# Antibody substitutions against an Ignavibacteriota FeS assembly SUF system protein

Target, the FeS assembly SUF system protein (possibly just one domain of it): MRINYKQQQLIDDLFDHIKKKYPEIILKNLDVSPDDPEHIWINVIADMDEDKEIEMMEYSAELEADLLLDYGYRISIMPENPNAVYC

Starting Fv, with heavy and light chains each numbered sequentially: VH: QVQLQESGPGLVKPSETLSLTCTVSGGSISDYQWSWIRQPPGKGLEWIGYIRSSGSTNYNPSLKSRVTISVDTAKNQFSLNLNSVTAADTAVYYCARRPVEQDSSGSENRAKAVWGQGTPVTVSS VL: DIVMTQSPLSLPVTPGEPASMSCRSSQSLLGSFGDDKLDWYLQKPGQSPQLLIYLASNRASGVSDRFSGSGSGTNFTLKISRVEAEDVGVYYCMQRLDGPATFGPGTKVDIK

The two are predicted to dock like this:
């Protein structure tokens, strides 16, 4: 996976914006979308209830859209909820 | 490369609806913001609104009650409808892709700012 | 709405000499990712606008290095190091921070 200096700066800034508002997230790793090799995933652990996770994802989606529209990079927060129940 | 072309009638009667279409060629409409801008004769540029490929829109508040922007991804087009026009809506209408430039090693795969040539529209009886 | 103002509104120039113009915004244009969301466009006579500078200071592809943008927050400047005849037209600044994008009134550059 190749990430240039500007991409790394934007990755760090996006995570910091989310972390500032949702301090419970923990950075897990970076990944590449299997469907798009230029789409970077920031995998985070998000120990929070479903309503808060939805709010966080909506907040992040607005910032992610700005990253694409202003800088041309697709970068997404990908939450993993350790408390999710699977039926 | 990516080209935008406005199309539609050049003359519209007062109180009717102005309808314009922008056709995108040389690229996909799927990932960007697509805007309409107008310029009355001898005056500056006025932003009308934009649409994302998701269908999400944002309109100039002074026009919001009369404007609708839509996208047709299958036709690679987006459109403007402006209702209840008056002589004040006489202008050259431009479609544009919001500027996205990068100064990284991957610049050849990034969107550039692109404007159509503009289409003059007159509102007259 | 973010109000954009430009000065001067009319800028007579002599080929070969430098030129400078200002743009001001009613509020900071600093984006969430550290860049000011301010673009400069040139509209040559009879043409559609063309992008010169994006995010306050970055030259668009194919734009001469005679053009430079600077400034931050609410104050921005476009400079032309050596004016050429083809630089004639109206220069607009535009903000794209949030809400409705807005243009300045333009600086009309003409040969003296």
């Amino acid at each position: 996976m190749r990430i240039n200096y500007k991409q790394q700066q934007l990755i760090d800034d996006l995570f910091d914006h989310i972390k500032k508002k949702y301090p419970e997230i923990i950075l897990k790793n970076l990944d590449v979308s299997p469907d798009d090799p230029e789409h970077i995933w920031i995998n985070v652990i998000a120990d929070m209830d479903e309503d808060k996770e939805i709010e966080m994802m909506e907040y992040s989606a607005e910032l992610e859209a700005d990253l694409l529209l202003d800088y041309g990079y697709r970068i997404s927060i990908m939450p993993e909820n350790p408390n999710a129940v699977y039926c | 490369q990516v080209q935008l072309q406005e199309s539609g009638p050049g003359l519209v009667k007062p109180s009717e609806t102005l309808s314009l279409t922008c056709t995108v060629s040389g690229g996909s409409i799927s990932d960007y913001q697509w805007s309409w801008i107008r310029q009355p004769p001898g005056k500056g540029l006025e932003w009308i609104g934009y649409i994302r490929s998701s269908g999400s829109t944002n309109y100039n508040p002074s026009l919001k009650s009369r404007v609708t922007i839509s996208v047709d991804t299958a036709k690679n087009q987006f459109s403007l409808n402006l209702n209840s026009v008056t002589a004040a809506d006489t202008a050259v209408y431009y479609c544009a892709r919001r500027p996205v430039e990068q100064d990284s090693s991957g610049s050849e795969n990034r969107a550039k700012a692109v404007w159509g040539q503009g289409t003059p529209v007159t509102v007259s009886s | 709405d973010i109000v954009m103002t430009q000065s001067p509104l009319s800028l007579p120039v002599t080929p070969g000499e430098p030129a400078s113009m200002s743009c001001r915004s009613s509020q900071s244009l600093l984006g969430s990712f550290g860049d000011d969301k301010l673009d400069w466009y040139l509209q040559k006579p009879g043409q559609s606008p063309q992008l010169l500078i994006y995010l306050a200071s970055n030259r668009a592809s194919g734009v001469s290095d005679r053009f430079s943008g600077s400034g931050s927050g609410t104050n921005f400047t476009l400079k032309i190091s050596r004016v050429e005849a083809e630089d004639v037209g109206v220069y607009y600044c535009m903000q794209r921070l949030d809400g409705p994008a807005t243009f300045g009134p333009g600086t009309k550059v003409d040969i003296k």

All structures and binding outcomes here were computed, and none was measured in an experiment.

## Design 1: light K37R

Carrying light K37R, the binder was predicted to bind less well than its parent, the starting Fv. Light K37, in CDR-L1, had formed salt bridges with D66 and D70 on a target helix. Arginine kept the charge, yet the complex could not be modelled confidently. Its longer, broader side chain may have fitted poorly between those carboxylates.

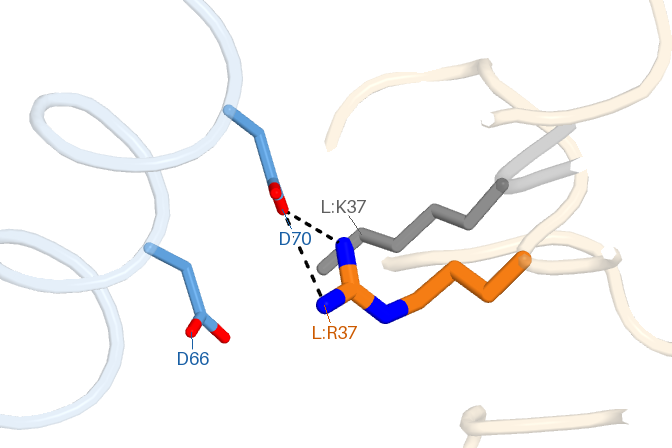
Light K37R beside target D66 and D70, with the old side chain gray, the new one orange and target residues blue. The close-ups each come from a single predicted structure, whose polar contacts are dashed; the discussion ignores those that don't recur across predictions.

## Design 2: heavy S56R/N109W

For heavy S56R/N109W, predicted binding was up. Neither original residue had touched the target consistently. In CDR-H2, heavy R56 now lay against target E62 and formed a salt bridge with it, while heavy R52 gained one with target D66. Heavy W109, in CDR-H3, found no lasting contact. The added charge pairing was a plausible cause, though this design could not separate the substitutions. Both were carried forward.

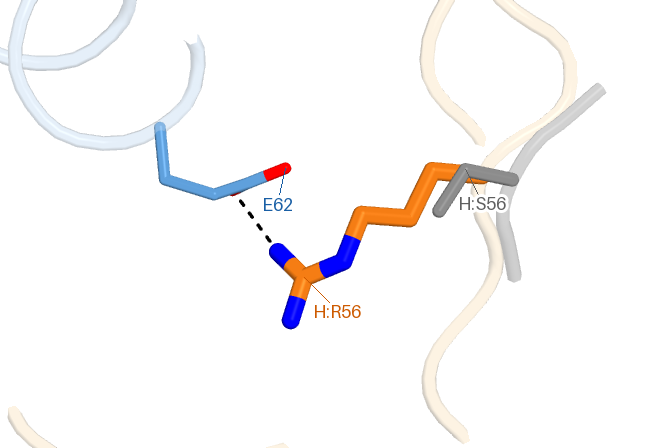
Heavy S56R beside target E62, with the old binder laid onto the new pose.

## Design 3: heavy R98K/light F33I

The heavy R98K/light F33I form was predicted to grip the target much less tightly. Heavy R98, in CDR-H3, had paired with target D66 and D70 and rested on L69. Light F33, in CDR-L1, had nestled among target L10, D13, L14, L63, L67 and Y71, a largely hydrophobic patch between helices. The variant had no reliable pose. Either lysine's shorter reach or the loss of the ring could have been responsible.

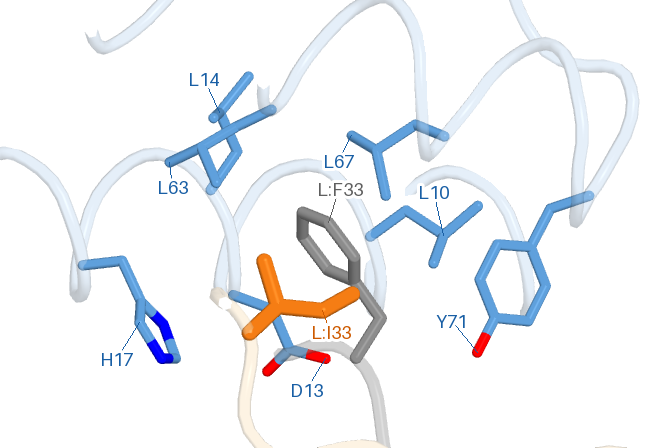
Light F33I among target L10, D13, L14, H17, L63, L67 and Y71.

## Design 4: light L55V

Here's what light L55V did: it sharply lowered predicted affinity. Light L55, in CDR-L2, had leaned on target D70 and Y71 at the end of their helix. With valine, the binder's placement became uncertain. Valine is also hydrophobic but is shorter and branches nearer the backbone, so leucine's reach and shape probably mattered.

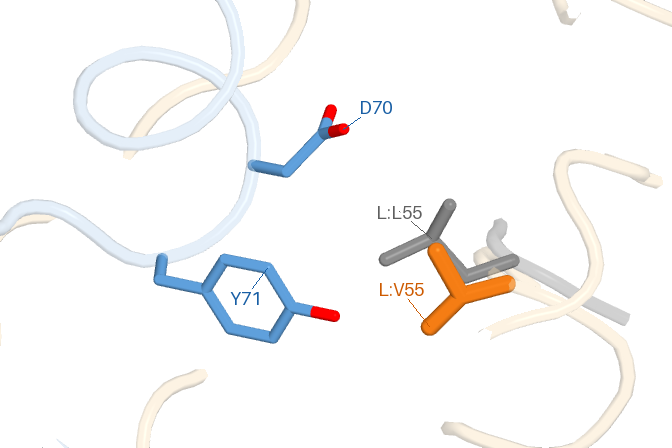
Light L55V next to target D70 and Y71.

## Design 5: heavy V100Y/light K37Y

Heavy V100Y/light K37Y badly hurt predicted binding. Heavy V100, in CDR-H3, had only grazed target L69, whereas light K37 had bridged target D66 and D70. No trustworthy pose emerged. Replacing a cation with a bulky neutral ring beside those aspartates was a likely cost, but the heavy tyrosine's share was unknown.

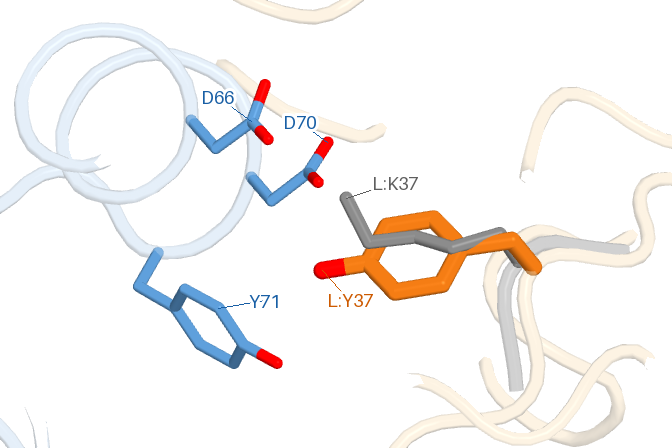
Light K37Y near target D66, D70 and Y71, with the variant laid onto the parent's pose.

## Design 6: heavy S30R

With heavy S30R, the binder was improved in predicted binding, and it became the new parent. The contacts did not explain why, since neither serine nor arginine at this CDR-H1 position held on to the target. Longer-range attraction to an acidic protein was one possibility.

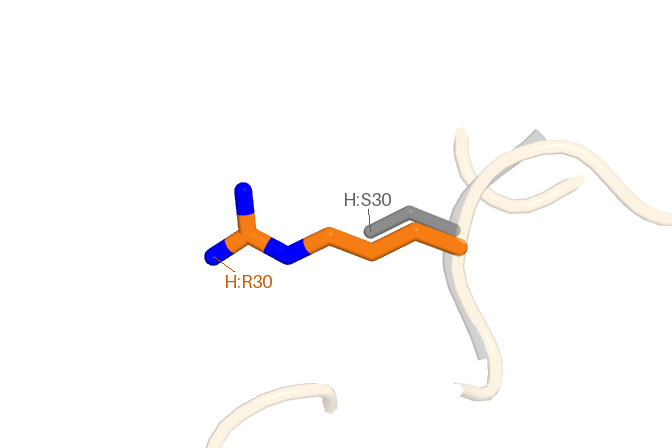
Heavy S30R, with no target residue close enough to be drawn.

## Design 7: light G34F

The call for light G34F was that predicted binding fell steeply. The CDR-L1 glycine had made no regular contact. Phenylalanine reached target D13, and heavy R52 gained a hydrogen bond to the target E62 backbone, but light K37 lost its salt bridge with target D66. Glycine may have permitted a loop shape that positioned light F33 and K37, something the new contacts could not replace.

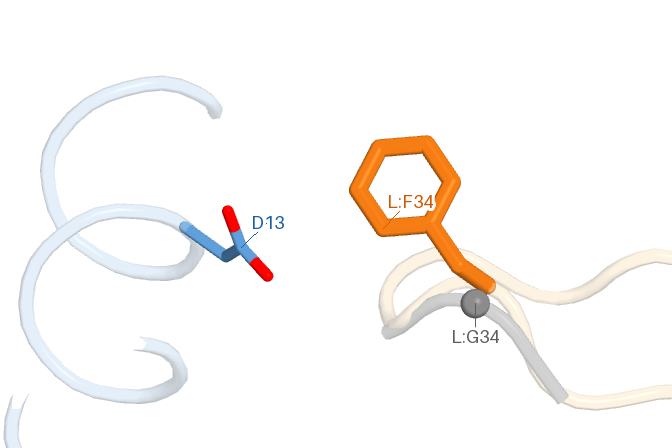
Light G34F beside target D13.

## Design 8: heavy R98Y

The heavy R98Y form was expected to hold the target less tightly. Arginine had paired with target D66 and D70 and touched L69, while tyrosine kept none of this. Heavy E101 also lost its backbone hydrogen bond with target L69, although heavy Q33 gained packing there. A neutral ring seemed a poor exchange for a cation facing this acidic helix.

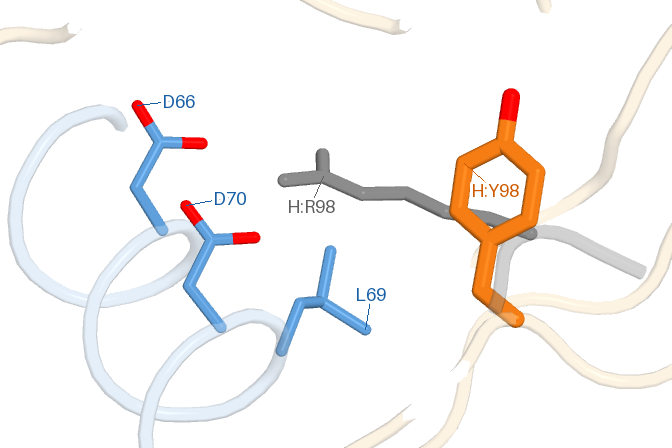
Heavy R98Y near target D66, L69 and D70.

## Design 9: heavy E101D/light K37E

Heavy E101D/light K37E greatly lowered computed affinity. Heavy E101, in CDR-H3, had made a backbone-to-backbone hydrogen bond with target L69 and lain against Y71. Light K37E put a negative charge where lysine had paired with target D66 and D70. The variant could not be placed confidently. Repulsion was the obvious suspect, but shortening heavy E101 may also have contributed.

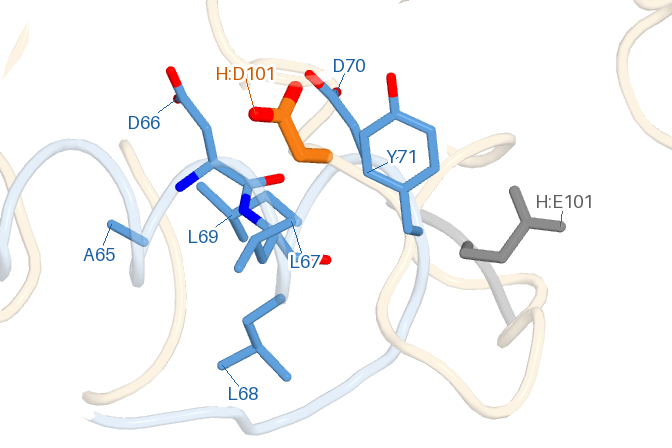
Heavy E101D by target residues A65 through Y71, with the variant laid onto the parent's pose.

## Design 10: light L55Q/R96F

Light L55Q/R96F did substantial harm to predicted binding and left the pose unresolved. Both original residues had met target D70, light L55 by packing and light R96, in CDR-L3, through a salt bridge. The pair made a hydrophobic contact polar and removed a positive charge. Either change could have undermined the hold on this end of the helix.

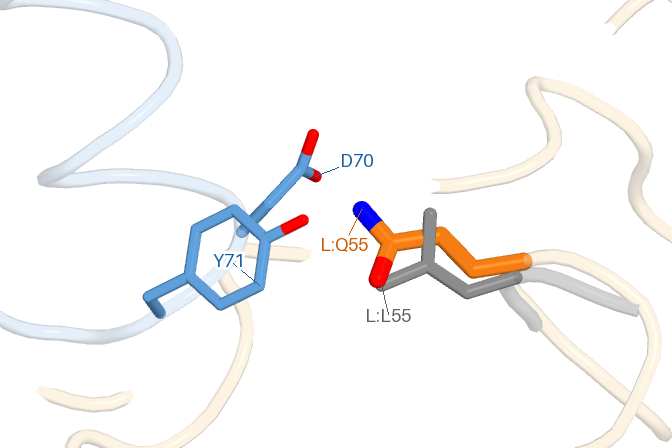
Light L55Q near target D70 and Y71, with the variant laid onto the parent's pose.

## Design 11: heavy R56Y

Carrying heavy R56Y, the binder was impaired in predicted binding. Tyrosine kept neither arginine's salt bridge nor its packing with target E62. Elsewhere, heavy Q33 picked up target L69 and heavy W109 picked up target G72, while heavy E101 lost its backbone bond to target L69. Bulk apparently could not stand in for a positive charge here.

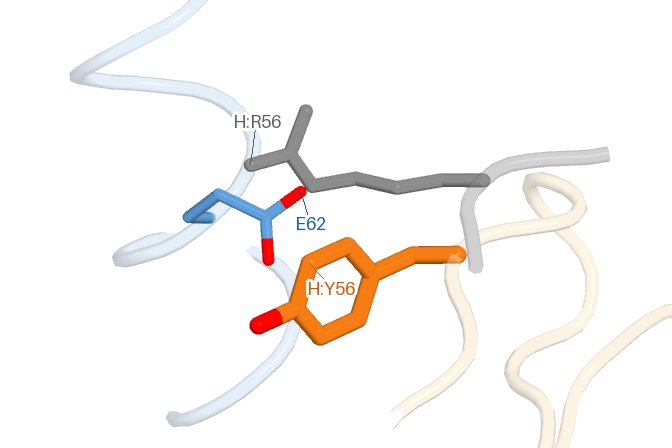
Heavy R56Y near target E62.

## Design 12: light F33Y

For light F33Y, predicted binding was far down. The ring still sat among target L10, D13, L14, L67 and Y71, but packing against target L63 gave way to a hydrogen bond with that residue's backbone. Burying a hydroxyl among leucines may have cost more than the bond returned, though the largely preserved contacts gave little sign of so big a drop.

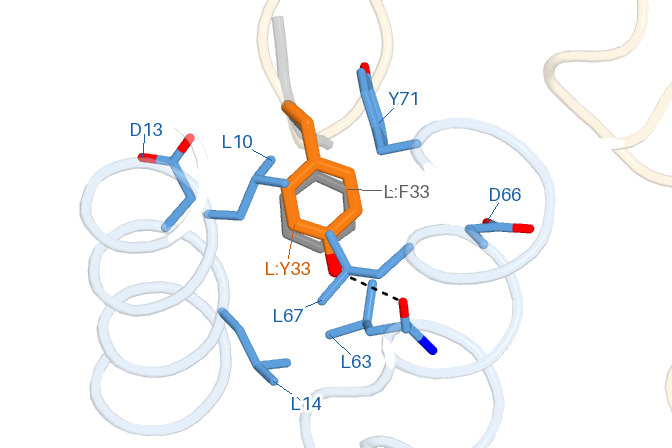
Light F33Y among target L10, D13, L14, L63, D66, L67 and Y71.

## Design 13: heavy V100M

The heavy V100M form was predicted to grip the target more tightly, and it became the parent. Valine had reached only target L69, whereas methionine stretched across L69, D70, Y71 and G72, where the helix turns into a loop. Heavy Q33 gained packing on target L69, and heavy W109 on target G72.

In exchange, heavy R98 lost its salt bridge with target D66 and its packing on L69, and heavy E101 lost its backbone bond to target L69. The wider coverage from a long, flexible, nonpolar side chain seemingly outweighed those losses.

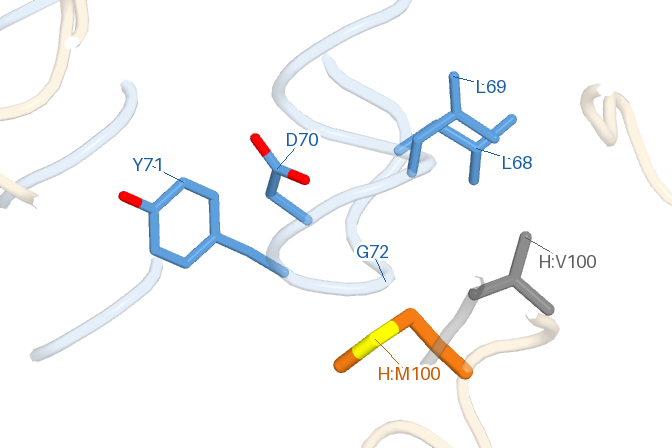
Heavy V100M against target L68, L69, D70, Y71 and G72.

## Design 14: heavy D31L/light F33W

Here's what heavy D31L/light F33W did: it cut predicted affinity severely. Heavy D31, in CDR-H1, had formed a salt bridge with R74 on a target strand, while leucine merely brushed target L68. Light W33 retained much of phenylalanine's patch but lost target L10 and gained H17, suggesting that the larger ring sat differently. The lost charge pair and the altered fit could each have contributed.

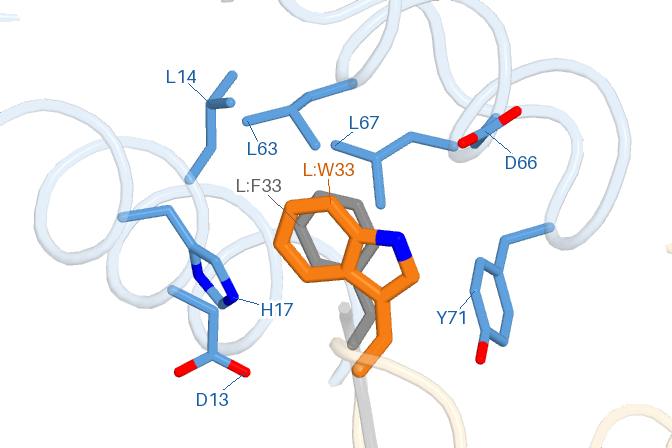
Light F33W among target D13, L14, H17, L63, D66, L67 and Y71.

## Design 15: light F33E

Light F33E was very damaging to predicted binding, and no dependable pose remained. It replaced the ring that had lain among the target's leucines and Y71 with a carboxylate. Burying that charge, especially near target D13, was probably costly. Like the tyrosine result, this pointed to a site preferring a nonpolar occupant.

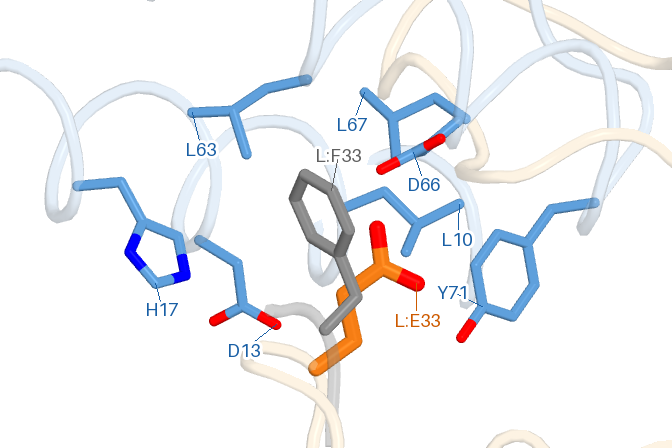
Light F33E near target L10, D13, H17, L63, D66, L67 and Y71, with the variant laid onto the parent's pose.

## Design 16: heavy R98K/light F33K

With heavy R98K/light F33K, the binder was greatly impaired in predicted binding and had no convincing pose. In this parent, heavy R98 had paired with target D70 and hydrogen-bonded to the target L69 backbone, an arrangement lysine might struggle to reproduce. Light K33 put a charge in place of the ring in the hydrophobic patch. That could have sufficed, but heavy R98K was never tested alone.

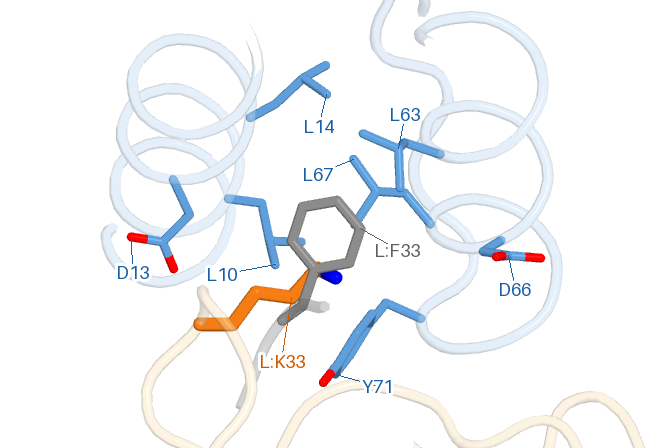
Light F33K among target L10, D13, L14, L63, D66, L67 and Y71.

## Design 17: heavy R56S

The call for heavy R56S was that predicted binding went down. Restoring the original serine removed the salt bridge and packing with target E62. Because heavy W109 stayed in place, this showed that the arginine contributed in its own right, at least in this parent.

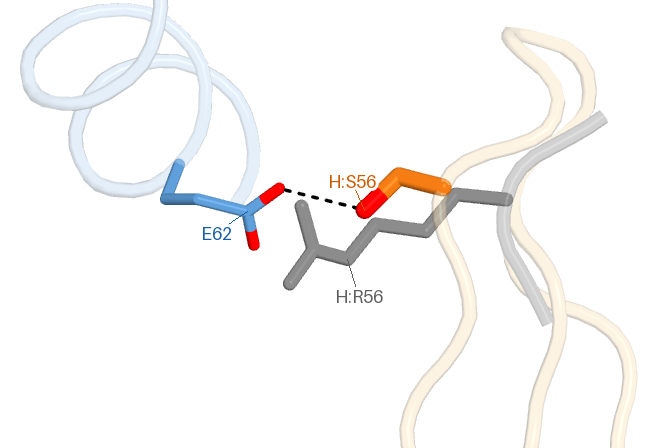
Heavy R56S near target E62.

## Design 18: heavy R56E

The heavy R56E form was predicted to bind less tightly. Glutamate made no stable contact where arginine had paired with target E62. Repulsion was possible, but neutral tyrosine and serine had also fallen short, so the missing positive charge was the simplest explanation for all three.

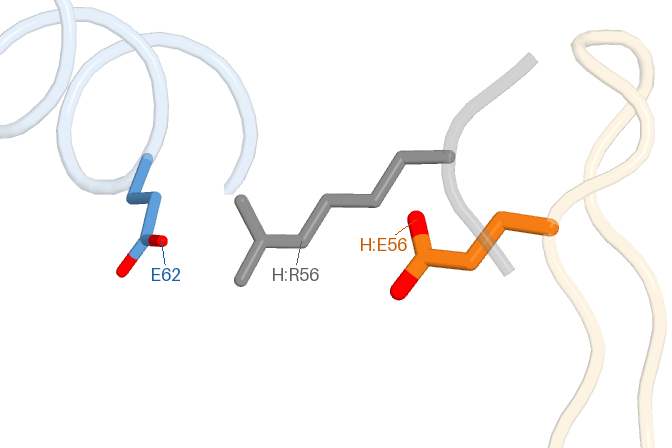
Heavy R56E near target E62.

## The final design

The best design overall was design 13, carrying heavy S30R/S56R/V100M/N109W and an unchanged light chain. It was predicted to bind far better than the starting Fv, with a confidently modelled interface.

Final sequence: VH: QVQLQESGPGLVKPSETLSLTCTVSGGSIRDYQWSWIRQPPGKGLEWIGYIRSSGRTNYNPSLKSRVTISVDTAKNQFSLNLNSVTAADTAVYYCARRPMEQDSSGSEWRAKAVWGQGTPVTVSS VL: DIVMTQSPLSLPVTPGEPASMSCRSSQSLLGSFGDDKLDWYLQKPGQSPQLLIYLASNRASGVSDRFSGSGSGTNFTLKISRVEAEDVGVYYCMQRLDGPATFGPGTKVDIK

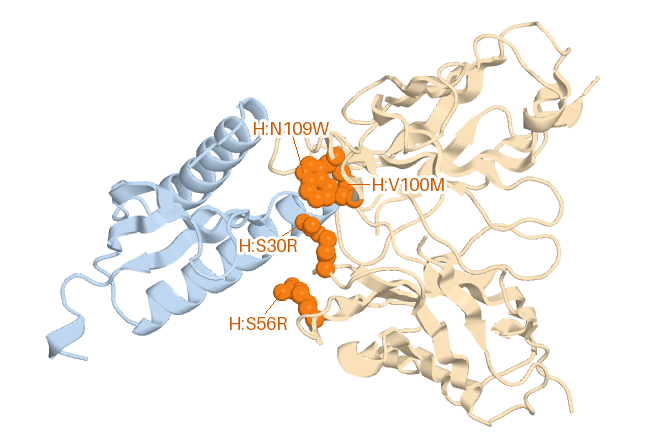
The whole final complex, with the target pale blue, the binder pale orange and side chains that differ from the start as orange spheres.

## What this target wants

The predictions favored positive side chains along the acidic helix bearing target E62, D66 and D70. In the final model, heavy R52 and R56 met target E62, heavy R52 and light K37 met target D66, and heavy R98, light K37 and light R96 met target D70. Shape seemed to matter too, since even arginine was a poorer choice at light 37. Target R74 paired with an acid, heavy D31.

For the hydrophobic patch around target L10, L14, L63, L67 and Y71, the predictions favored phenylalanine at light 33, with glycine beside it at light 34. Nearby, light S32 and D35 hydrogen-bonded to target H17 and Y71, respectively. At the helix end, the favored residues were leucine at light 55 and methionine at heavy 100. Heavy W109 ended up against target Y71, G72 and Y73, but its benefit was never isolated. Heavy R30 helped without a visible contact.

The predictions argued against removing or reversing the positive charges facing the acidic helix, putting polar groups at light 33, adding bulk at light 34 or shortening light L55.